Side-chain swaps in a minibinder for the ribonuclease P protein

Let us begin with a phenylalanine. It sat on a helix of our target, the ribonuclease P protein component from Planctomycetota, in a patch of aromatic and aliphatic side chains bordered by lysines and arginines. Facing it was a helical minibinder of 84 residues. Every structure and every verdict on binding here came from computation, not experiment.

The target sequence was: MSDFSFDRSRRLLKKIEFDRVFARRRSAGDGMLILYACENNLPHSRIGLVVSRKAGNAVIRNRWKRCLREAFRLAQQQLPLGLDLVALPRAGATPTMPRVQQSLRSLSDRLARQLS

The starting binder was: QEEELVSEEDKEFMLDYLDAFVSMAEHGDEDYGPNASPETIEEAADIVEEYIETGTSEFFSEAVEMMKSVFGMSEDEVRELFSQ

Co-folded model of the target and the binder:
Amino acid sequence: MSDFSFDRSRRLLKKIEFDRVFARRRSAGDGMLILYACENNLPHSRIGLVVSRKAGNAVIRNRWKRCLREAFRLAQQQLPLGLDLVALPRAGATPTMPRVQQSLRSLSDRLARQLS
Amino acid sequence: QEEELVSEEDKEFMLDYLDAFVSMAEHGDEDYGPNASPETIEEAADIVEEYIETGTSEFFSEAVEMMKSVFGMSEDEVRELFSQ
């Protein structure tokens, strides 16, 4: 059974980590998210969450955070390996688990092809 | 428009980068500028966003100072971000 937990080893939390992703200048977006990515040298992917005021009020922002964390946790085995991701909600999008999970996977696959 | 300093694609990138700083300052263990409180960060973000959206020089100096003092960027980093 794979580990579906979302612990600190799978998160980007430090400015340096986010800066490395943004410096790569590779992004993909849809109606739910914009996702930035860079290569890492790990046997798994990591995700940083950027849920700002443009995503909504505090209730909506907390829902985004929960959806993104859960979507990443459930999809880890199916996500491309070796990517550090930064996810930002699109303004006006409504966070639901099926859509967030589909968006995260679809955009990750696109970014993996761009970076390969 | 040749008069604009920033393309729409670069504006989106800059706004996303700014959002990351704001998010990290609110929730992260980060090395921010010495004046980074939640209220100061939101005020600084508003000023920087206004410059990014309008591209006018009247907000440029203020935006640069906010990025340096609140977000801990060097002047070179700020100029690179805004100049492309």

The binder presented its first helix to the site. Its F13, Y17 and A20 gathered around that phenylalanine, target F22, while its F21 and M24 lay against target K15. Binder D16 and D19 both paired with target K54. Each trial was compared with the baseline, meaning the best design up to that point.

The first trial swapped F to E at position 13 and F to N at position 21, and the predicted verdict was an impaired binder. On the first helix, F13 had rested against target F22, R25 and Y36, and F21 against target K15. The variant could not be placed reliably on the target, so there were no new contacts to read. Trading rings for polar groups plausibly removed useful nonpolar surface, though neither swap could be blamed alone.

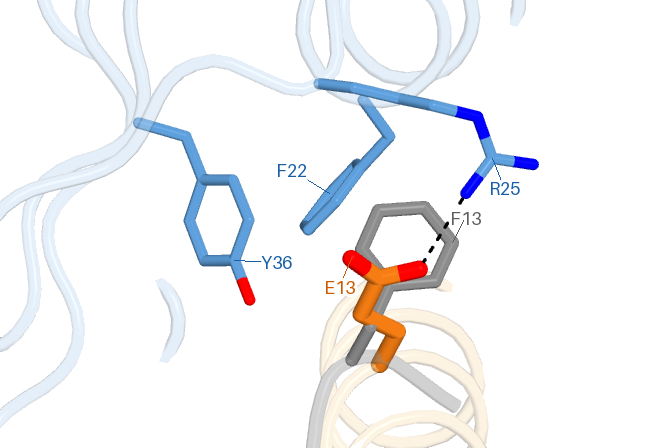
F to E at position 13, with the old side chain in gray, the new one in orange, and target F22, R25 and Y36 in blue. Dashes in these pictures mark polar contacts in a single prediction; only those that persist from model to model count as bonds in the text.

With F to L at position 21, the binder's predicted engagement was greatly enhanced. Leucine lay against target K15 just as phenylalanine had, so the contacts alone did not explain the gain. Lysine carries its charge on a hydrocarbon stem, and perhaps a compact, branched side chain fitted beside that stem better than a broad ring. This variant became the baseline.

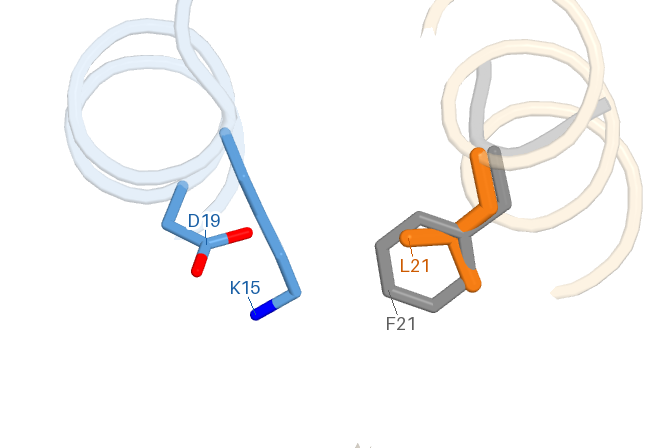
F to L at position 21, shown with target K15 and D19.

Next came L to A at position 21, probably a far worse binder by the calculation. Leucine had reached target K15, whereas alanine held no lasting contact with the target. Alanine generally suits a helix, so the likely problem was reach: a lone methyl group could not span the gap. L21 stayed.

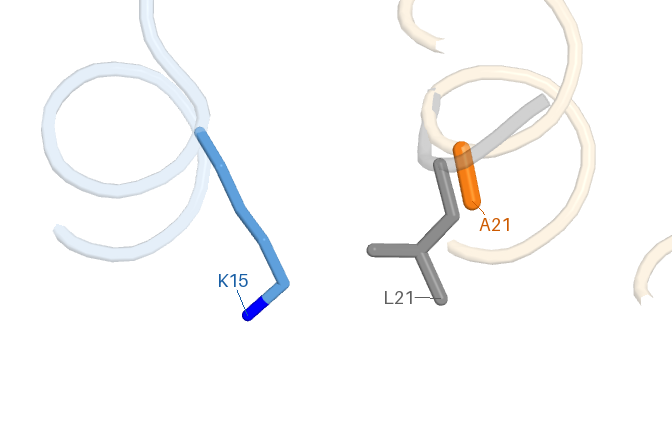
L to A at position 21, shown with target K15.

Pairing D to N at position 16 with A to I at position 20 was computed to be strongly detrimental. Both sat in the first helix. N16 kept the aspartate's hydrogen bond to target Y36 and its contact with target Y36 and L88. I20 touched target F22 and V50, as alanine had, and added F18. The bulkier side chain may have crowded a close fit despite that extra contact, but this trial could not separate the swaps. The pair was dropped.

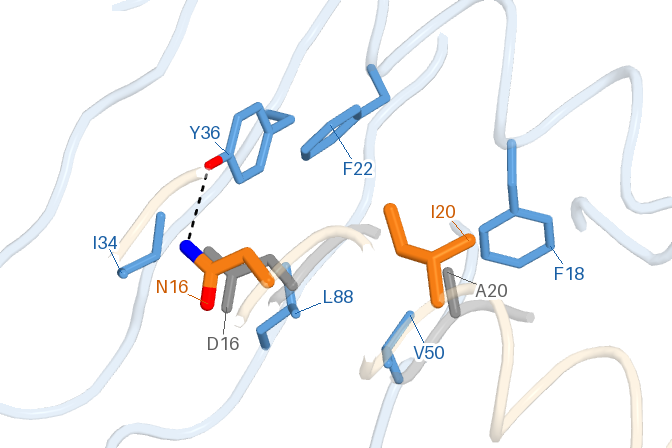
D to N at position 16 and A to I at position 20, with target F18, F22, Y36, V50 and L88.

D to N at position 16, together with D to N at position 29, was expected to raise affinity. Again N16 preserved the contacts with target Y36 and L88. In the loop after the first helix, D29 had only grazed target R8, whereas N29 settled against target L13, and binder E30 gained contact with target K15. A neutral amide may have let that loop sit closer. The result also cast suspicion on I20 in the previous trial. Both asparagines entered the baseline.

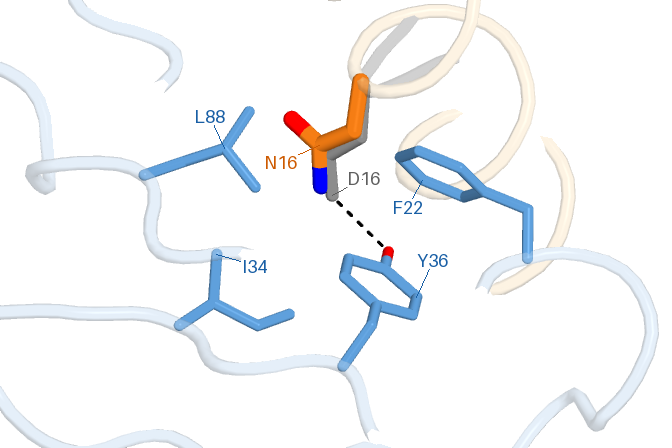
D to N at position 16, shown with target F22, I34, Y36 and L88.

The variant with S to T at position 37 and I to L at position 52 was predicted to bind less tightly than the baseline. Position 37 lay in a binder loop and position 52 in the second helix, and neither held on to the target before or after. The contacts offered no explanation, although even conservative swaps can alter a binder's own fold. Neither was kept.

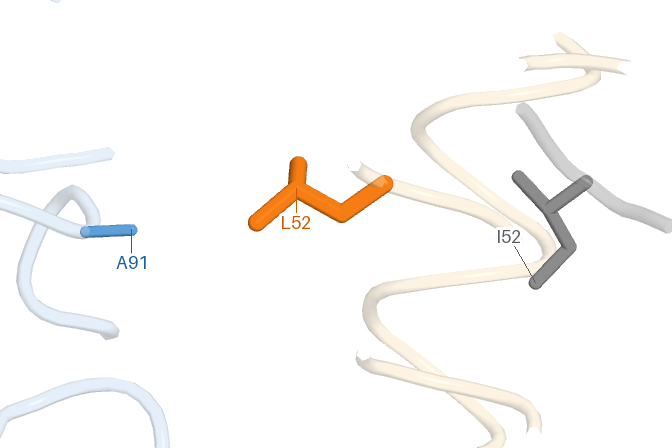
I to L at position 52, with target A91 and the old binder laid onto the new pose.

For A to L at position 44 with E to I at position 58, the computed verdict was an impaired binder. These positions, in the second and third helices, made no consistent target contact in either form. Elsewhere, binder E49 gained contact with target K54, and binder F82 a backbone hydrogen bond to target R25. But binder E12 lost its salt bridge to target R90, binder D19 its hydrogen bond to target S52, and binder N29 its contact with target L13. The pose had apparently shifted, and the baseline stood.

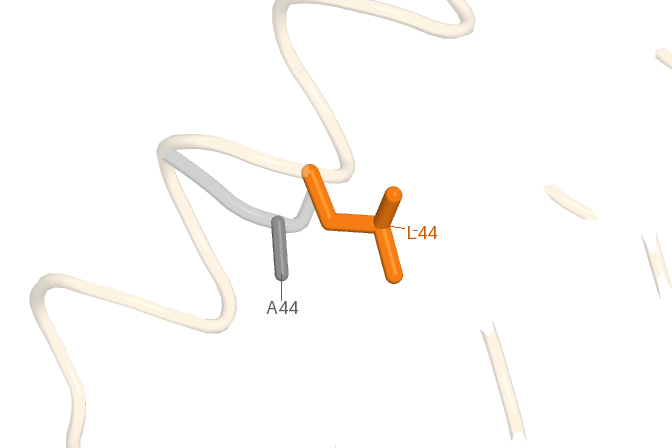
A to L at position 44, with the old binder laid onto the new pose and no target residue near enough to draw.

When the binder took on D to S at position 19 and H to D at position 27, its modelled engagement was enhanced. Binder D19 had hydrogen-bonded to target S52 and paired with target K54, while serine merely brushed target V50, S52 and L88. Farther along the helix, H27 had lacked a stable partner, but D27 formed a salt bridge with target K65. Binder S23 also gained contact with target V50. The new charge pair may have outweighed the old, though neither swap was tested alone. Both were carried forward.

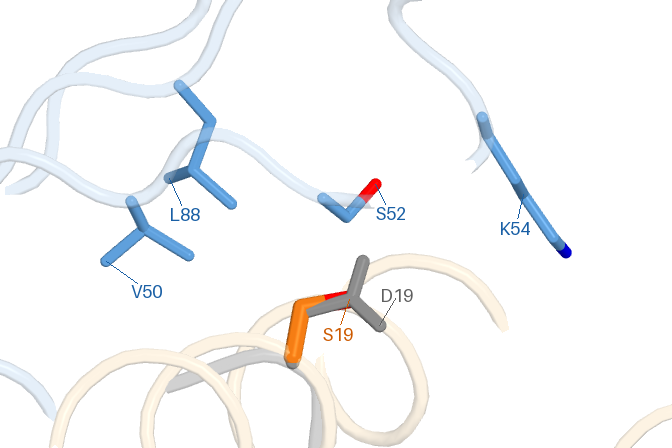
D to S at position 19, shown with target V50, S52, K54 and L88.

N to M at position 29 gave what was probably, by prediction, a much worse binder. N29 had lain against target L13 and made a backbone hydrogen bond to target K14. Methionine met target K15 instead, and neighbouring binder E30 lost its hold on target K14 and K15, including a hydrogen bond to the K15 backbone. Asparagine seemed to help position this whole stretch of loop, and it stayed.

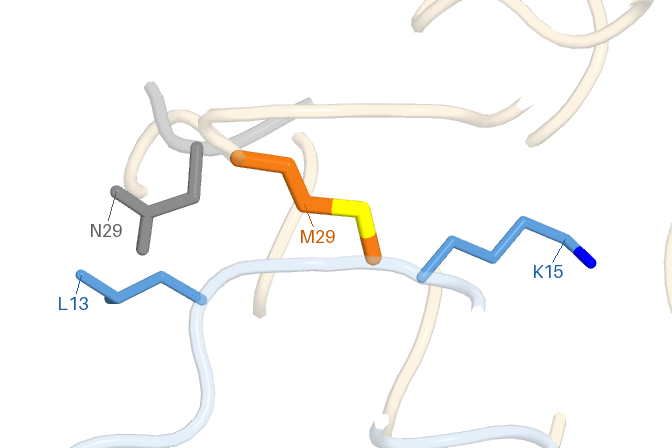
N to M at position 29, shown with target L13 and K15.

The trial of A to I at position 20 with N to I at position 29 was computed as strongly detrimental. I20 retained target F22 and V50 but lost the F18 contact that alanine made in this baseline. I29 touched target L13 and K14 without the backbone hydrogen bond. Binder M24 and E30 slipped off target K14, and binder Y17 lost packing against target D19, although binder Y32 reached target K15. Either isoleucine could have disturbed the fit, and both were set aside.

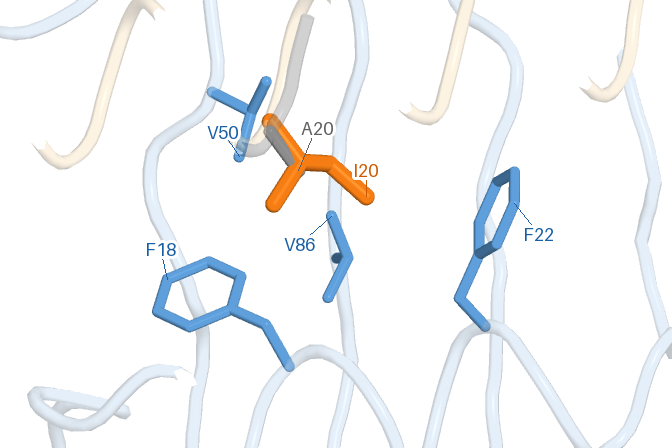
A to I at position 20, shown with target F18, F22, V50 and V86.

E to K at position 12 with D to T at position 46 was expected to leave affinity about intact. Binder E12 had paired with target R90, and D46, on the second helix, with target R53. K12 only skimmed target Y36 and T46 had no regular partner, while binder M73 gained contact with target K15. Those salt bridges seemed dispensable, perhaps because water competes well for exposed charges. The baseline was unchanged.

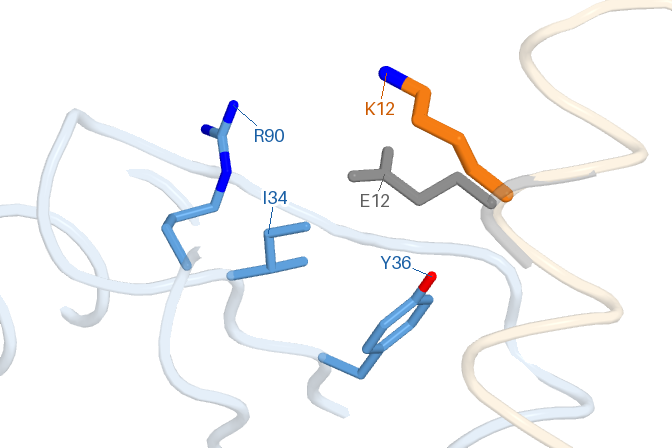
E to K at position 12, shown with target I34, Y36 and R90.

A variant carrying D to R at position 27 and E to Q at position 80 was predicted to bind far less tightly than the baseline. The salt bridge to target K65 gave way to a hydrogen bond from R27 to the backbone of target L49, and binder N29 let go of target L13 and K14. Position 80, in the fourth helix, had no stable target contact either way. Charge reversal near a lysine was the likelier cause, though it was not isolated. Neither swap was retained.

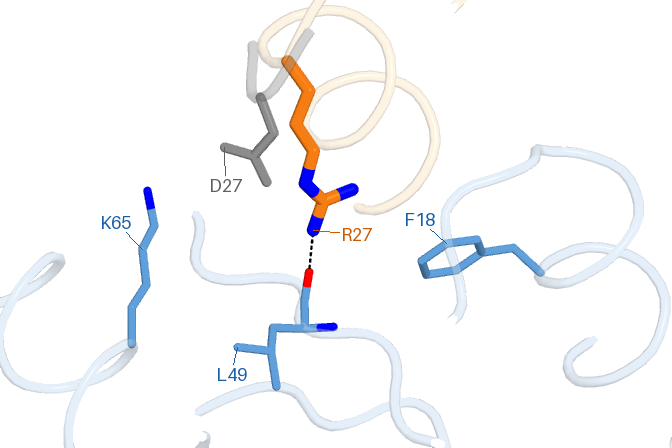
D to R at position 27, shown with target F18, L49 and K65.

For M to Y at position 24 with D to Q at position 46, the modelled verdict was a severely impaired binder. Flexible M24 had nestled among target K14, K15 and F18. Tyrosine kept F18 but turned to target L13 and hydrogen-bonded to the backbone of target L12, while binder N29 and E30 lost contacts. Q46 gave up the bridge to target R53. Since losing that bridge had been tolerated earlier, the rigid ring was the stronger suspect. The baseline held.

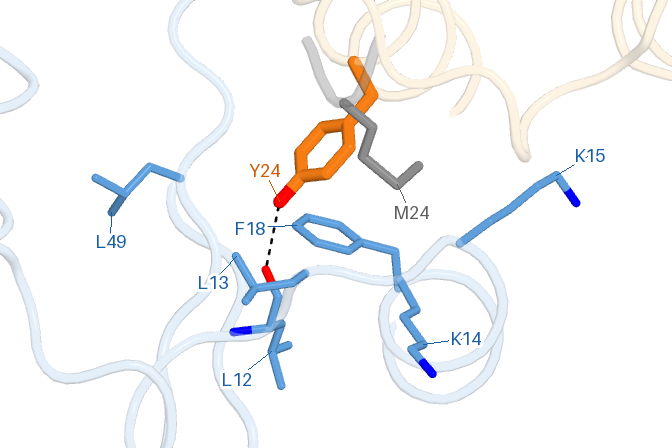
M to Y at position 24, shown with target L12, L13, K14, K15 and F18.

With F to W at position 13 and M to W at position 73, predicted engagement was greatly impaired. W13 kept target F22, R25 and Y36 and even added a hydrogen bond to the F22 backbone. In a binder loop, M73 had lightly touched target K15, whereas W73 found no lasting contact. Binder M24 and N29 both lost their links to target K14. The damage could have come from either tryptophan, and neither was kept.

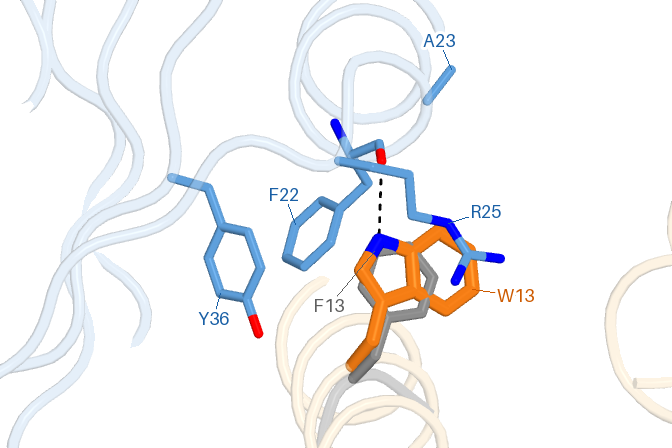
F to W at position 13, shown with target F22, A23, R25 and Y36.

M to A at position 73, on its own, was probably a far worse binder according to the calculation. Locally, only a glancing contact with target K15 disappeared, yet binder M24 and N29 again lost their links to target K14. With both a larger and a smaller replacement showing that pattern, methionine may have supported the interface from behind through its particular shape. It remained in the baseline.

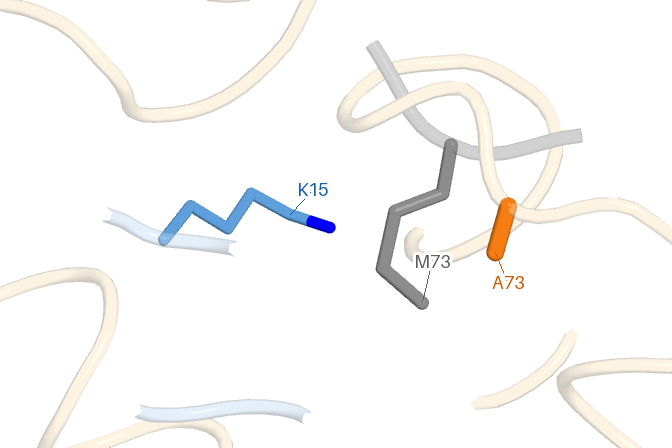
M to A at position 73, shown with target K15.

Combining Y to R at position 17 with S to A at position 19 was computed to be highly detrimental. Binder Y17 had hydrogen-bonded to target D19 and leaned on both it and target F22. Arginine kept those neighbours and formed a salt bridge with target D19, but brought positive charge close to target K15. Binder A19 touched target S52, while binder S23 and N29 lost their contacts. Repulsion may have outweighed the new bridge, though the alanine's share was unknown. Both swaps were dropped.

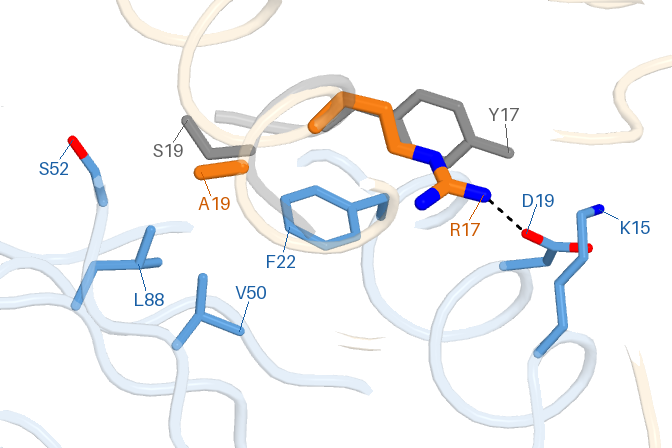
Y to R at position 17 and S to A at position 19, with target K15, D19, F22 and S52.

F to I at position 13 was expected to lower affinity. Where the ring had spanned target F22, R25 and Y36, isoleucine reached only Y36. Binder N16 picked up target F22, but binder E49 lost its salt bridge to target K54. Being hydrophobic was apparently not enough here, since a flat ring can cover aromatic and arginine surfaces that a shorter, branched chain misses. F13 stayed.

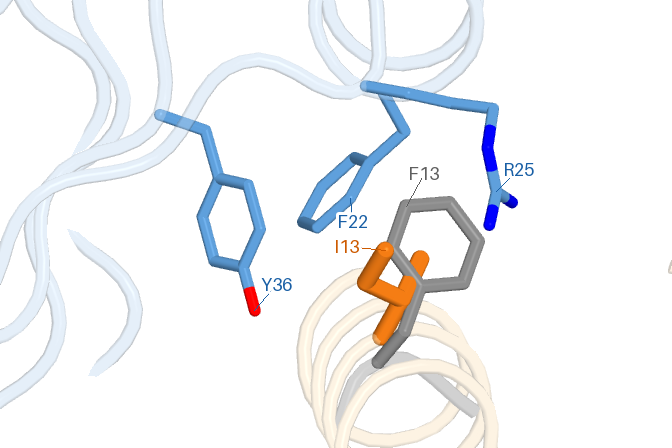
F to I at position 13, shown with target F22, R25 and Y36.

The variant joining F to I at position 13 with N to D at position 29 was predicted to bind far less tightly than the baseline. I13 now only grazed the ring's former partners. D29 scarcely reached target L13 and lacked the backbone hydrogen bond to target K14, which binder M24 and E30 also released. The drop exceeded that for I13 alone, suggesting that the loop was better served by an amide than by a similarly sized acid. The pair was not kept.

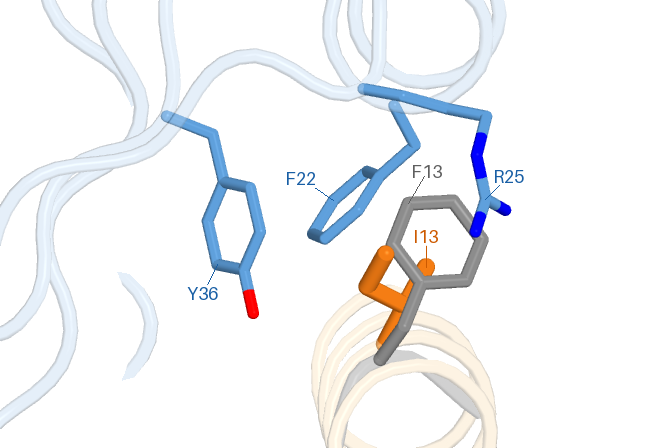
F to I at position 13 in this paired variant, with target F22, R25 and Y36.

The best design overall therefore carried N16, S19, L21, D27 and N29. It was predicted to be a far better binder than the start, and its interface was modelled with confidence.

Its sequence was: QEEELVSEEDKEFMLNYLSALVSMAEDGNEDYGPNASPETIEEAADIVEEYIETGTSEFFSEAVEMMKSVFGMSEDEVRELFSQ

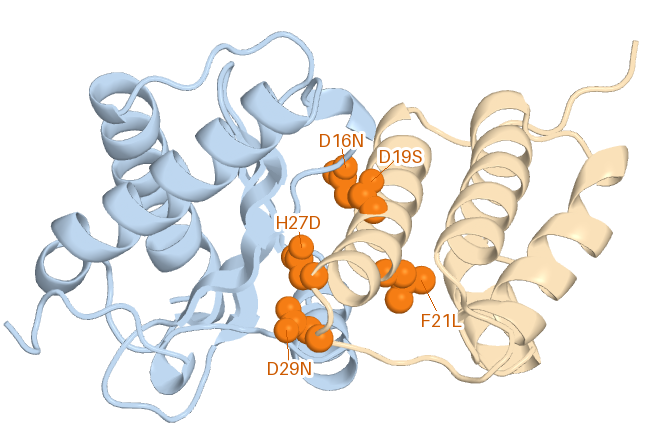
The whole final complex, with the target in pale blue, the binder in pale orange, and side chains that differ from the start as orange spheres.

So what did this target want? The predictions favored a helix fitted closely around target F22, with binder F13 spanning toward target R25 and Y36, binder Y17 hydrogen-bonding to target D19, and a small A20 facing target F18 and V50. Beside target K15, they favored medium-sized nonpolar side chains, binder L21 and M24, with M73 apparently in support. Among polar groups, they favored binder D27 opposite target K65 and binder N29 at target L13 and K14, with E30 alongside. Binder N16 and S19 were compatible, although they, like D27, arrived in paired swaps. Acids on the second helix met target R53 and K54, but the bridge from binder D46 looked optional, as did that from E12.

The predictions argued against a ring or an alanine at binder position 21, isoleucine at 13, alanine at 73, and replacing N29. Less directly, through paired swaps, they argued against extra bulk at 20 or 24 and positive charge at 17 or 27. Above all, they favored keeping binder M24 and the loop after it seated against target L13, K14 and K15.